Interviewer: The target is a Toprim domain-containing protein from unclassified Candidatus Bathyarchaeota.

Its sequence is: MSETRKRDALERLKLLLSEVERSVDLVLVEGPRDVEALRYLGYAGEVATCNRFCVNDAELAETISSENERVLVLTDFDEEGSELNTRFSELLEHMGVTVEKAFRGEVARLMAALEVYVVEALDNVSESLSDVY

The starting nanobody, numbered sequentially rather than by an antibody scheme, is: QVQLQESGGGLVQAGGSLRLSCTASGRTSSIYETGWFRQAPGKDREFVAAISSDGSSTDNAGSVKGRFTISRDNAKNTVYLQMNSLKPEDTAVYYCAALADESGSRYIYKNYWGQGTQVTVSS

Predicted starting complex, target first:
Amino acid sequence: MSETRKRDALERLKLLLSEVERSVDLVLVEGPRDVEALRYLGYAGEVATCNRFCVNDAELAETISSENERVLVLTDFDEEGSELNTRFSELLEHMGVTVEKAFRGEVARLMAALEVYVVEALDNVSESLSDVY
Amino acid sequence: QVQLQESGGGLVQAGGSLRLSCTASGRTSSIYETGWFRQAPGKDREFVAAISSDGSSTDNAGSVKGRFTISRDNAKNTVYLQMNSLKPEDTAVYYCAALADESGSRYIYKNYWGQGTQVTVSS
């Protein structure tokens, strides 16, 4: 029963990512492991990472805003990821970008059903659930 | 795709100076930022300093501000860390790191690490 519910949540997440791909110009994640996880789930849209050593968040947000009108901020759902979401959402909205908050909320709900809270874990969970033979 | 080679480490007395070099090879045009991190025995790796590829942005950790200066020479694909007024607390393995874009991506940056160079500051 738990595995069946997780498989359903995973399929719904893949469908949601297809909607995101059609609806946003860019998905912003924390790092390259998150990109790998999204690609494993079939997301083919544009992705940016916010991992930087010295380029600050406002400078990155300016670069994003110059080329993108609709952005999904998909940082992790732990405390640090939520703080990043708030900071980048505020920066991007100030610069005229539409930040897709409903999509983030739906991803959060589906990831909770999968019992994961970090985006980079999605490829491992997906892989373990796809072993049907 | 990017390789990093550190040099310039060694043993120095407190109050002395060292200059570390990090030379990049491979797809060096893909490098967006280069930085130095350090790890003392039994401690977590910590940020020291970083510089953007065009030199317009730099940052230093508070513990080294005023003593360490990061710079770059693009013709040599080399980033330098000038370390002055060294203290025993600066003793660590120093790692060069680069953020470089992943092939075929506009916004995705991956971390590449050097092997590290030992800096030992004696009192």

Designer: All structures and binding effects here are computed, not measured.

Interviewer: Binder Ser29 has no steady target contact, and Lys110 in CDR3 rests on target Pro32. Is Ser29→Asp/Lys110→Gln likely to reinforce the interaction?

Designer: Yes, it is predicted to, and this mutant becomes the parent. Asp29 makes no steady contact, Gln110 stays on Pro32, and binder Ile108 gains contact with target Thr49. Removing a positive charge near target Glu36 may help, but neither substitution is tested alone.

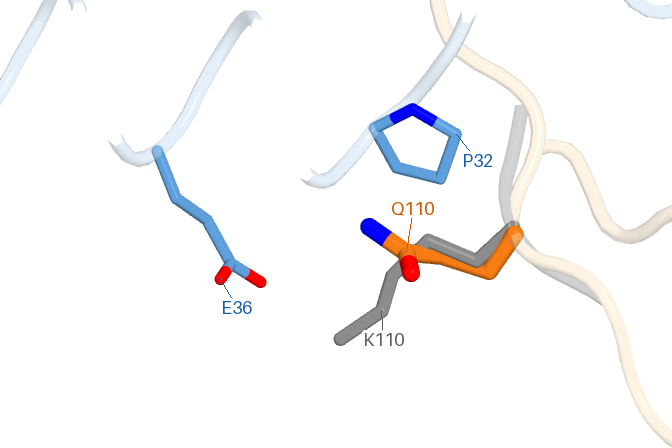
Lys110→Gln by target Pro32 and Glu36, with the old side chain gray, the new one orange and target residues blue. These views use one predicted model apiece and draw its polar contacts as dashes; only those that persist from model to model count as bonds in the text.

Interviewer: Binder Asp59 in CDR2 lies against target Cys54. True or false: Asp59→Asn would outperform the parent.

Designer: False, it is predicted to underperform. Asn59 hydrogen-bonds to the backbone of target Phe53, and binder Glu33 gains a salt bridge to target Arg52. However, binder Glu33, Ala50 and Ile108 lose contact with target Val55, Cys54 and Thr49, respectively. The lost packing or charge may outweigh the new bonds.

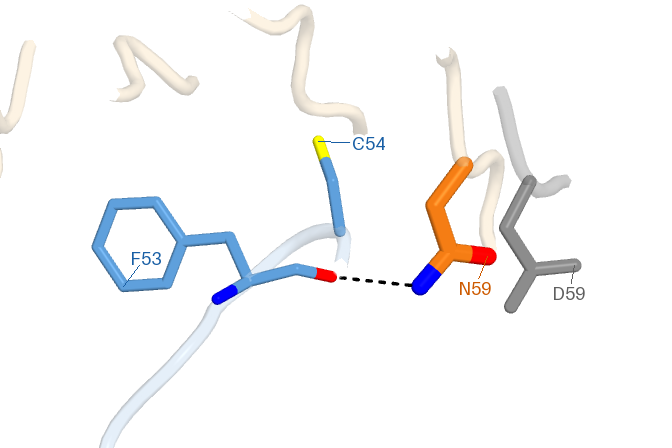
Asp59→Asn beside target Phe53 and Cys54.

Interviewer: Binder Asp101 in CDR3 has no steady partner, while Asp59 touches target Cys54. Would Asp59→Asn/Asp101→Pro count as affinity-maturing?

Designer: No, predicted affinity erodes. Asn59 again bonds to the target's Phe53 backbone, and binder Glu33 and Ala50 lose the same packing. Pro101 adds no contact to compensate.

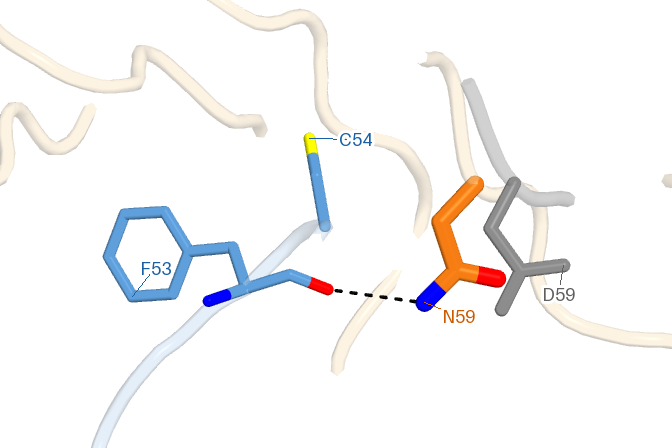
Asp59→Asn in the double mutant, with target Phe53 and Cys54.

Interviewer: Binder Ile51 and Ala98 only graze target Cys54 and Phe53, respectively. With Ile51→Val/Ala98→Ile, should we expect improvement?

Designer: No, expect no meaningful change, so the parent stays. Both contacts remain marginal, which probably explains the tolerance.

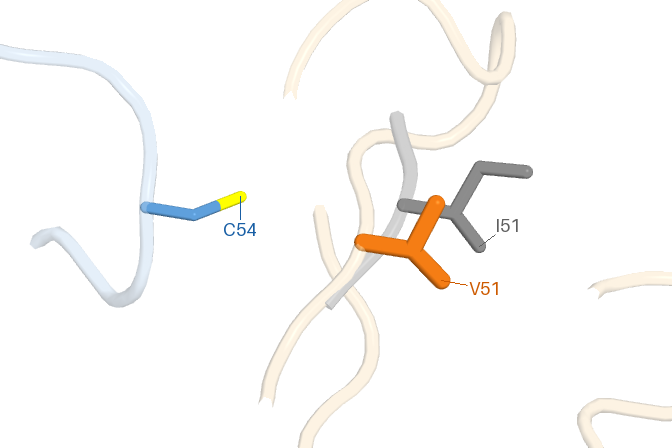
Ile51→Val near target Cys54.

Interviewer: Binder Leu99 in CDR3 nestles against target Asn51, Arg52 and Phe53. Does Leu99→Phe strengthen the hold?

Designer: No, predicted binding gets far weaker. The mutant cannot be placed reliably, so its contacts are unknown. The site may need leucine's particular shape.

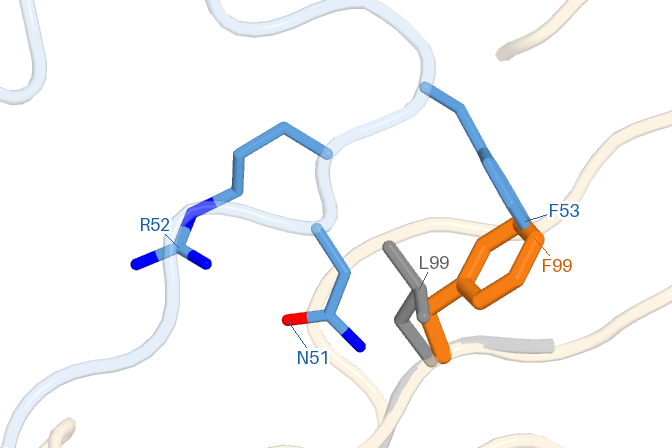
Leu99→Phe laid onto the parent's pose, with target Asn51, Arg52 and Phe53.

Interviewer: Binder Glu33 in CDR1 hydrogen-bonds to the backbone of target Phe53 and Cys54, and binder Asn111 bonds to target Asn51. Is Glu33→Arg/Asn111→Thr likely to reinforce the interaction?

Designer: No, it is predicted to be severely undermined, with no trustworthy structure. Arginine cannot accept hydrogen bonds as glutamate does and could repel target Arg52, though the threonine may also contribute.

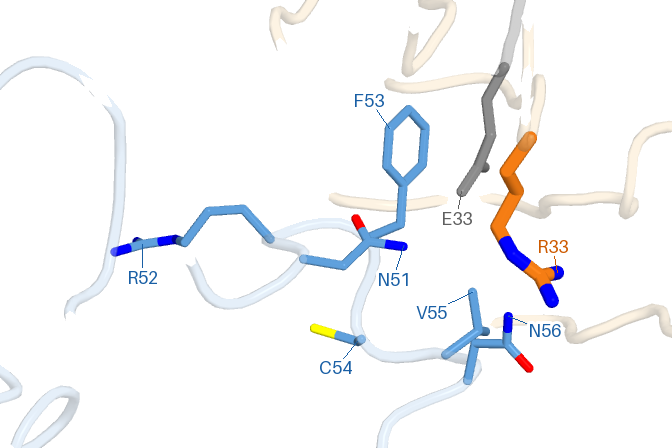
Glu33→Arg beside the target loop from Asn51 to Asn56.

Interviewer: In CDR2, Ala50 touches target Phe53 and Cys54, and binder Ile51 brushes that cysteine. True or false: Ala50→Val/Ile51→Val would outperform the parent.

Designer: False, it is predicted to fall far short, and its placement is uncertain. Val51 is tolerated in the earlier pair, so I suspect crowding at position 50, though that substitution is not isolated.

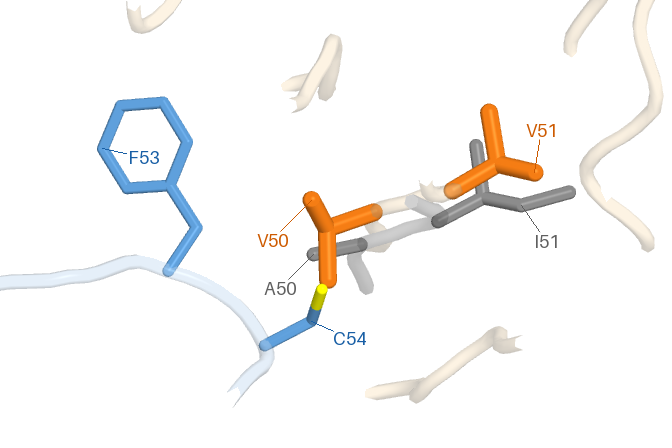
Ala50→Val/Ile51→Val with target Phe53 and Cys54.

Interviewer: Binder Tyr107 in CDR3 lies on target Leu26, Glu46 and Ala48, hydrogen-bonds to Glu67 and Asn68, and pairs backbones with Thr49. Would Tyr107→Gly mature affinity?

Designer: No, predicted affinity erodes sharply, and no dependable complex emerges. Glycine removes the side chain, and its flexibility probably destabilizes the backbone pairing.

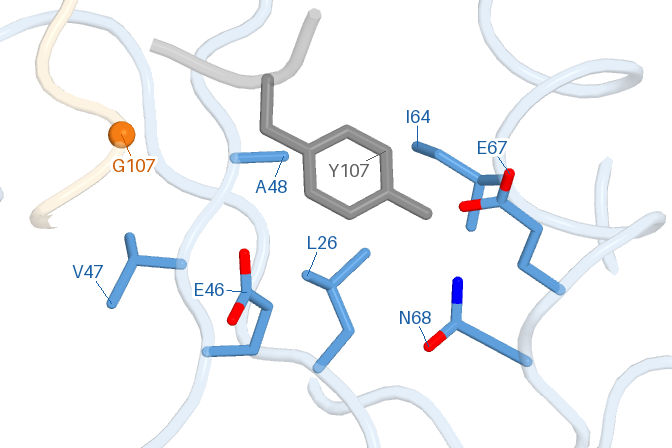
Tyr107→Gly laid onto the parent's pose, with target Leu26, Glu46, Ala48, Glu67 and Asn68.

Interviewer: Binder Asp101 has no lasting target contact. If we introduce Asp101→Pro alone, should the binder improve?

Designer: No, expect a decline. Pro101 makes no steady contact either, but binder Ile108 leaves target Thr49, and binder Asn111 loses its bond to target Asn51. Proline's constrained backbone may distort CDR3.

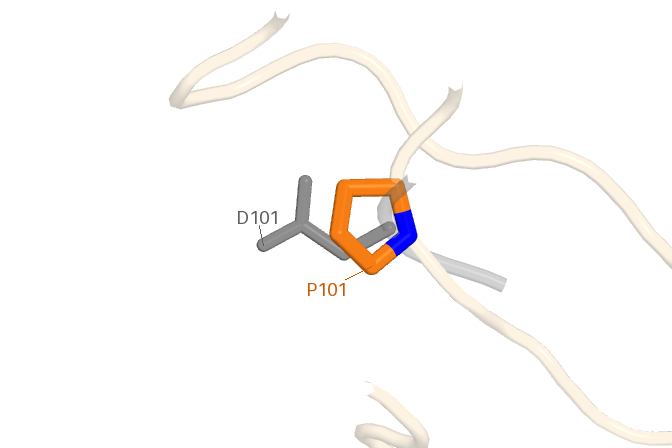
Asp101→Pro, with no target residue close enough to draw.

Interviewer: Binder Tyr32 in CDR1 leans on target Val55. Does Tyr32→Ser strengthen the hold?

Designer: Yes, predicted binding strengthens, and this becomes the parent. Ser32 has no steady contact, and binder Glu33 and Ile108 lose their packing against target Val55 and Thr49. But Glu33 gains a salt bridge to target Arg52. A smaller neighbor may let it reach the arginine while keeping its backbone bonds.

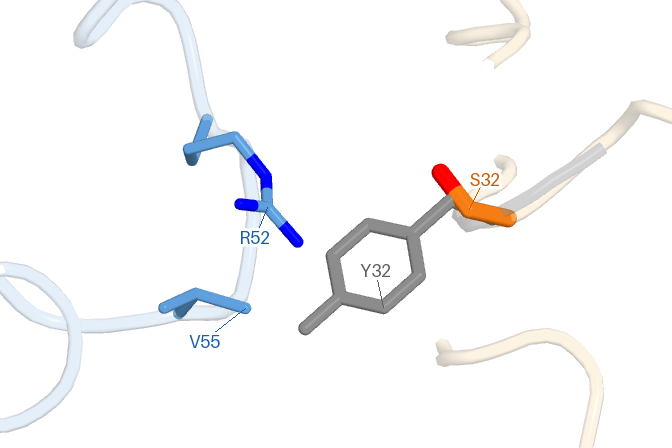
Tyr32→Ser near target Arg52 and Val55.

Interviewer: Binder Ala97 touches target Phe53, while binder Tyr107 reaches target Leu26, Ala48, Thr49, Glu67 and Asn68. Is Ala97→Val/Tyr107→Trp likely to reinforce the interaction?

Designer: No, the prediction leaves it about as is, and the parent stays. Val97 still meets Phe53. Trp107 keeps Ala48 and the Thr49 backbone pairing, but trades Leu26 and the bonds to Glu67 and Asn68 for packing against target Thr63, Ile64 and Glu67. Gains and losses, here and elsewhere, seem to cancel.

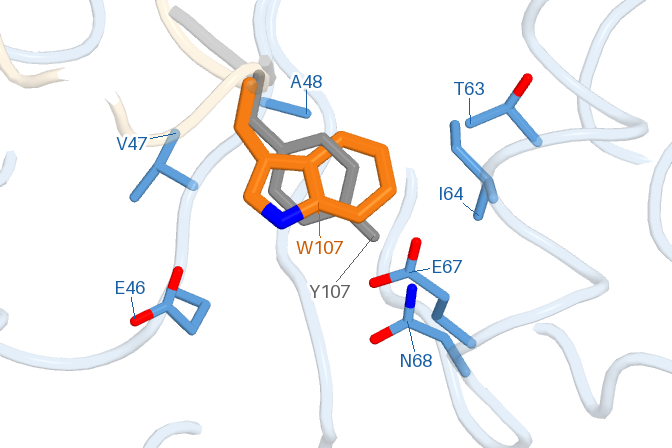
Tyr107→Trp among target Ala48, Thr63, Ile64, Glu67 and Asn68.

Interviewer: Binder Glu33 holds target Arg52, Phe53 and Cys54, and binder Ala97 adjoins that phenylalanine. True or false: Glu33→Ser/Ala97→Glu would outperform the parent.

Designer: False, it is predicted to do far worse, with no reliable arrangement. Serine is probably too short to replace glutamate's bonds, and a charge beside Phe53 could be costly to bury. Either could be responsible.

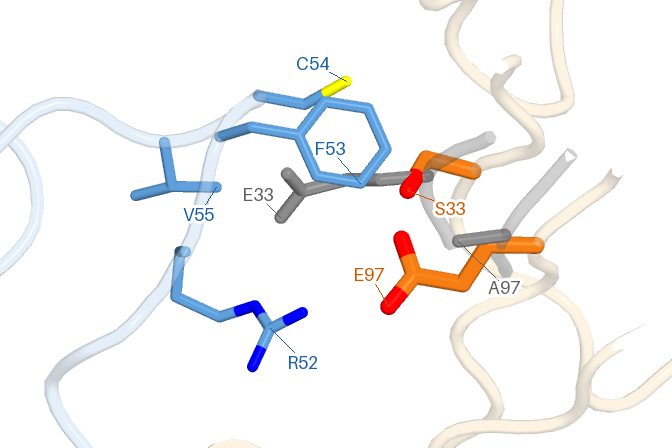
Glu33→Ser/Ala97→Glu with target Arg52, Phe53, Cys54 and Val55.

Interviewer: Binder Ser57 in CDR2 skims target Cys54, and binder Ala100 has no steady contact. Would Ser57→Lys/Ala100→Val be affinity-maturing?

Designer: Yes, predicted affinity matures, making this the parent. Lys57 lies along Cys54 and forms a salt bridge with target Glu59, although binder Ala50 loses Cys54. Val100 has no steady partner, so lysine's reach and charge offer the likelier explanation, but the two are not separated.

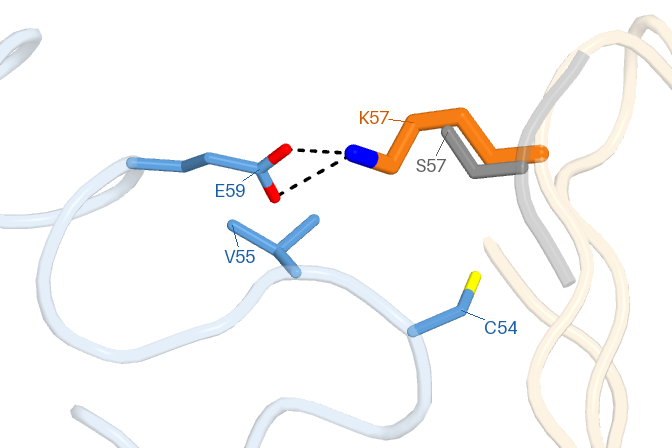
Ser57→Lys with target Cys54, Val55 and Glu59.

Interviewer: Binder Ser52 hardly reaches target Cys54, and binder Tyr107 retains its contacts around target Ala48 and Glu67. Should we expect improvement from Ser52→Phe/Tyr107→Gln?

Designer: No, expect no real change, and the parent stays. Phe52 covers target Cys54 and Val55. Gln107 hydrogen-bonds to target Glu46 and the Val47 backbone, keeping Ala48 and Thr49. Losing tyrosine's side-chain bonds and binder Arg106's salt bridge to target Glu67 may offset those gains.

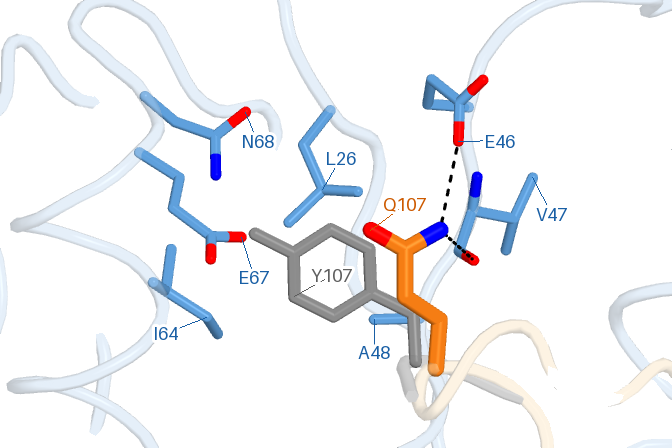
Tyr107→Gln among target Glu46, Val47, Ala48 and Glu67.

Interviewer: Binder Ile51 and Asp59 now only brush target Cys54 and Phe53, respectively. Does Ile51→Met/Asp59→Glu strengthen the hold?

Designer: No, predicted binding stays roughly level, so neither is kept. Met51 remains peripheral, and the new glutamate meets Cys54 as binder Lys57 leaves it. That looks like an even exchange that preserves the charge.

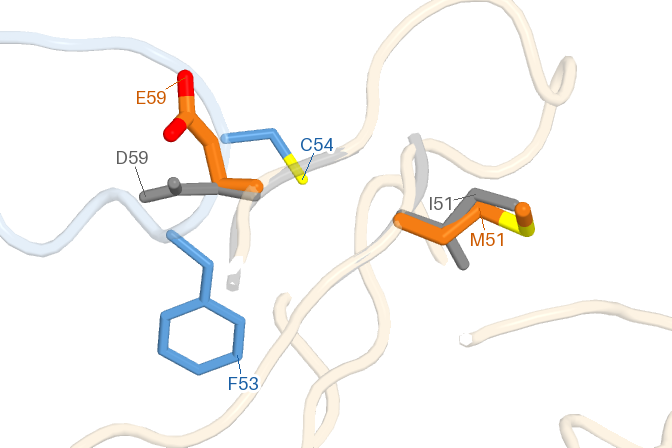
Ile51→Met/Asp59→Glu beside target Phe53 and Cys54.

Interviewer: Binder Tyr107 bonds to target Thr49, Glu67 and Asn68, and binder Ile108 sits against target Val35 and Val47. Is Tyr107→Phe/Ile108→Leu likely to reinforce the interaction?

Designer: No, it is predicted to be greatly undermined. Phe107 keeps the Thr49 pairing and contacts target Ala48, Thr63, Ile64 and Glu67, but loses the bonds to Glu67 and Asn68. Leu108 loses Val47. The tryptophan and glutamine mutants give up those same bonds without a decline, so shape at 108 may matter, though this pair cannot establish that.

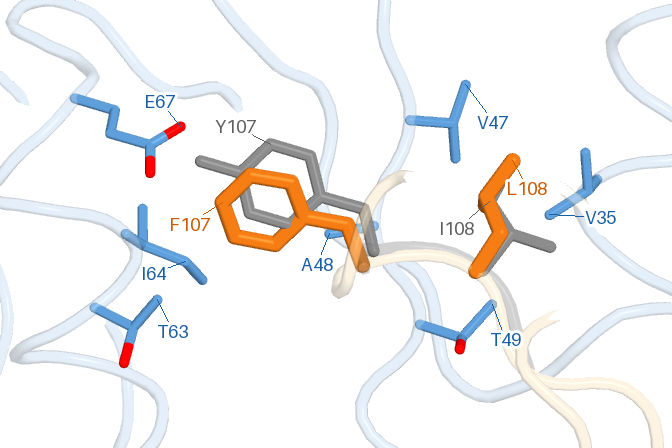
Tyr107→Phe/Ile108→Leu with target Val35, Val47, Ala48, Thr49 and Glu67.

Interviewer: Binder Glu33 and Leu99 together contact the target loop from Asn51 to Cys54. True or false: Glu33→Tyr/Leu99→Ile would outperform the parent.

Designer: False, it is predicted to underperform badly, without a credible bound structure. Tyrosine lacks the charge that pairs with target Arg52, and isoleucine branches closer to the backbone than leucine. Either could spoil the fit.

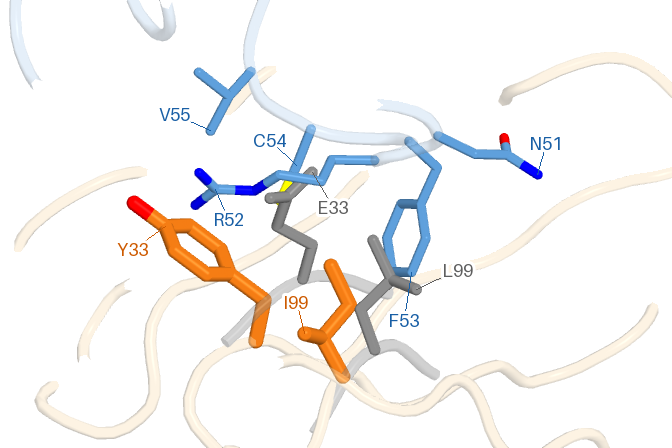
Glu33→Tyr/Leu99→Ile beside the target loop from Asn51 to Val55.

Interviewer: Which design comes out best overall?

Designer: The one carrying Ser29→Asp/Tyr32→Ser/Ser57→Lys/Ala100→Val/Lys110→Gln. It is predicted to bind far better than the starting nanobody, with a confidently modelled interface.

Its sequence is: QVQLQESGGGLVQAGGSLRLSCTASGRTDSISETGWFRQAPGKDREFVAAISSDGSKTDNAGSVKGRFTISRDNAKNTVYLQMNSLKPEDTAVYYCAALVDESGSRYIYQNYWGQGTQVTVSS

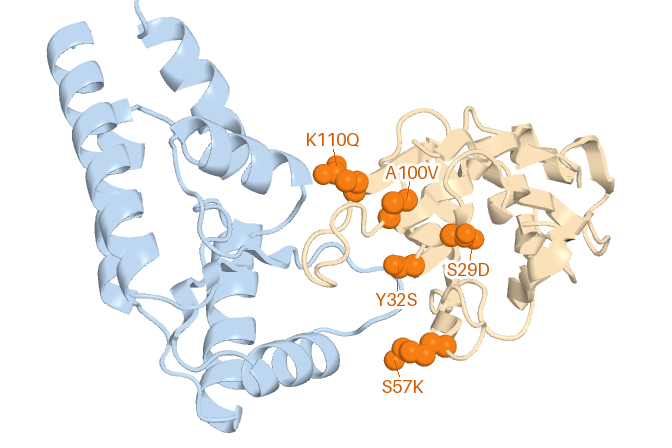
The final complex, with the target pale blue, the binder pale orange and side chains that differ from the start as orange spheres.

Interviewer: What does this target want from a binder?

Designer: The predictions favor a close fit around two features. At the target's Asn51 to Cys54 loop, they favor binder Glu33 for backbone hydrogen bonds and a salt bridge, with nonpolar Phe37, Ala50, Ala97 and Leu99 surrounding target Phe53. Nearby, they favor a small serine at binder position 32 and, alongside Val100, a lysine at 57 reaching target Glu59.

At the target's Val47 to Thr49 strand, they favor backbone pairing from CDR3. Binder position 107 suits a substantial side chain: tyrosine, or tryptophan or glutamine in their tested pairs. Binder Ile108 supplies nonpolar packing, Arg106 pairs with target Glu67, and binder Tyr109 and Asn111 hydrogen-bond to target Asn51.

In the binder, they disfavor glycine at 107, phenylalanine at 99, proline at 101 and asparagine at 59. Replacing Glu33, enlarging Ala50 or reshaping Ile108 also looks risky, although that evidence comes only from paired substitutions.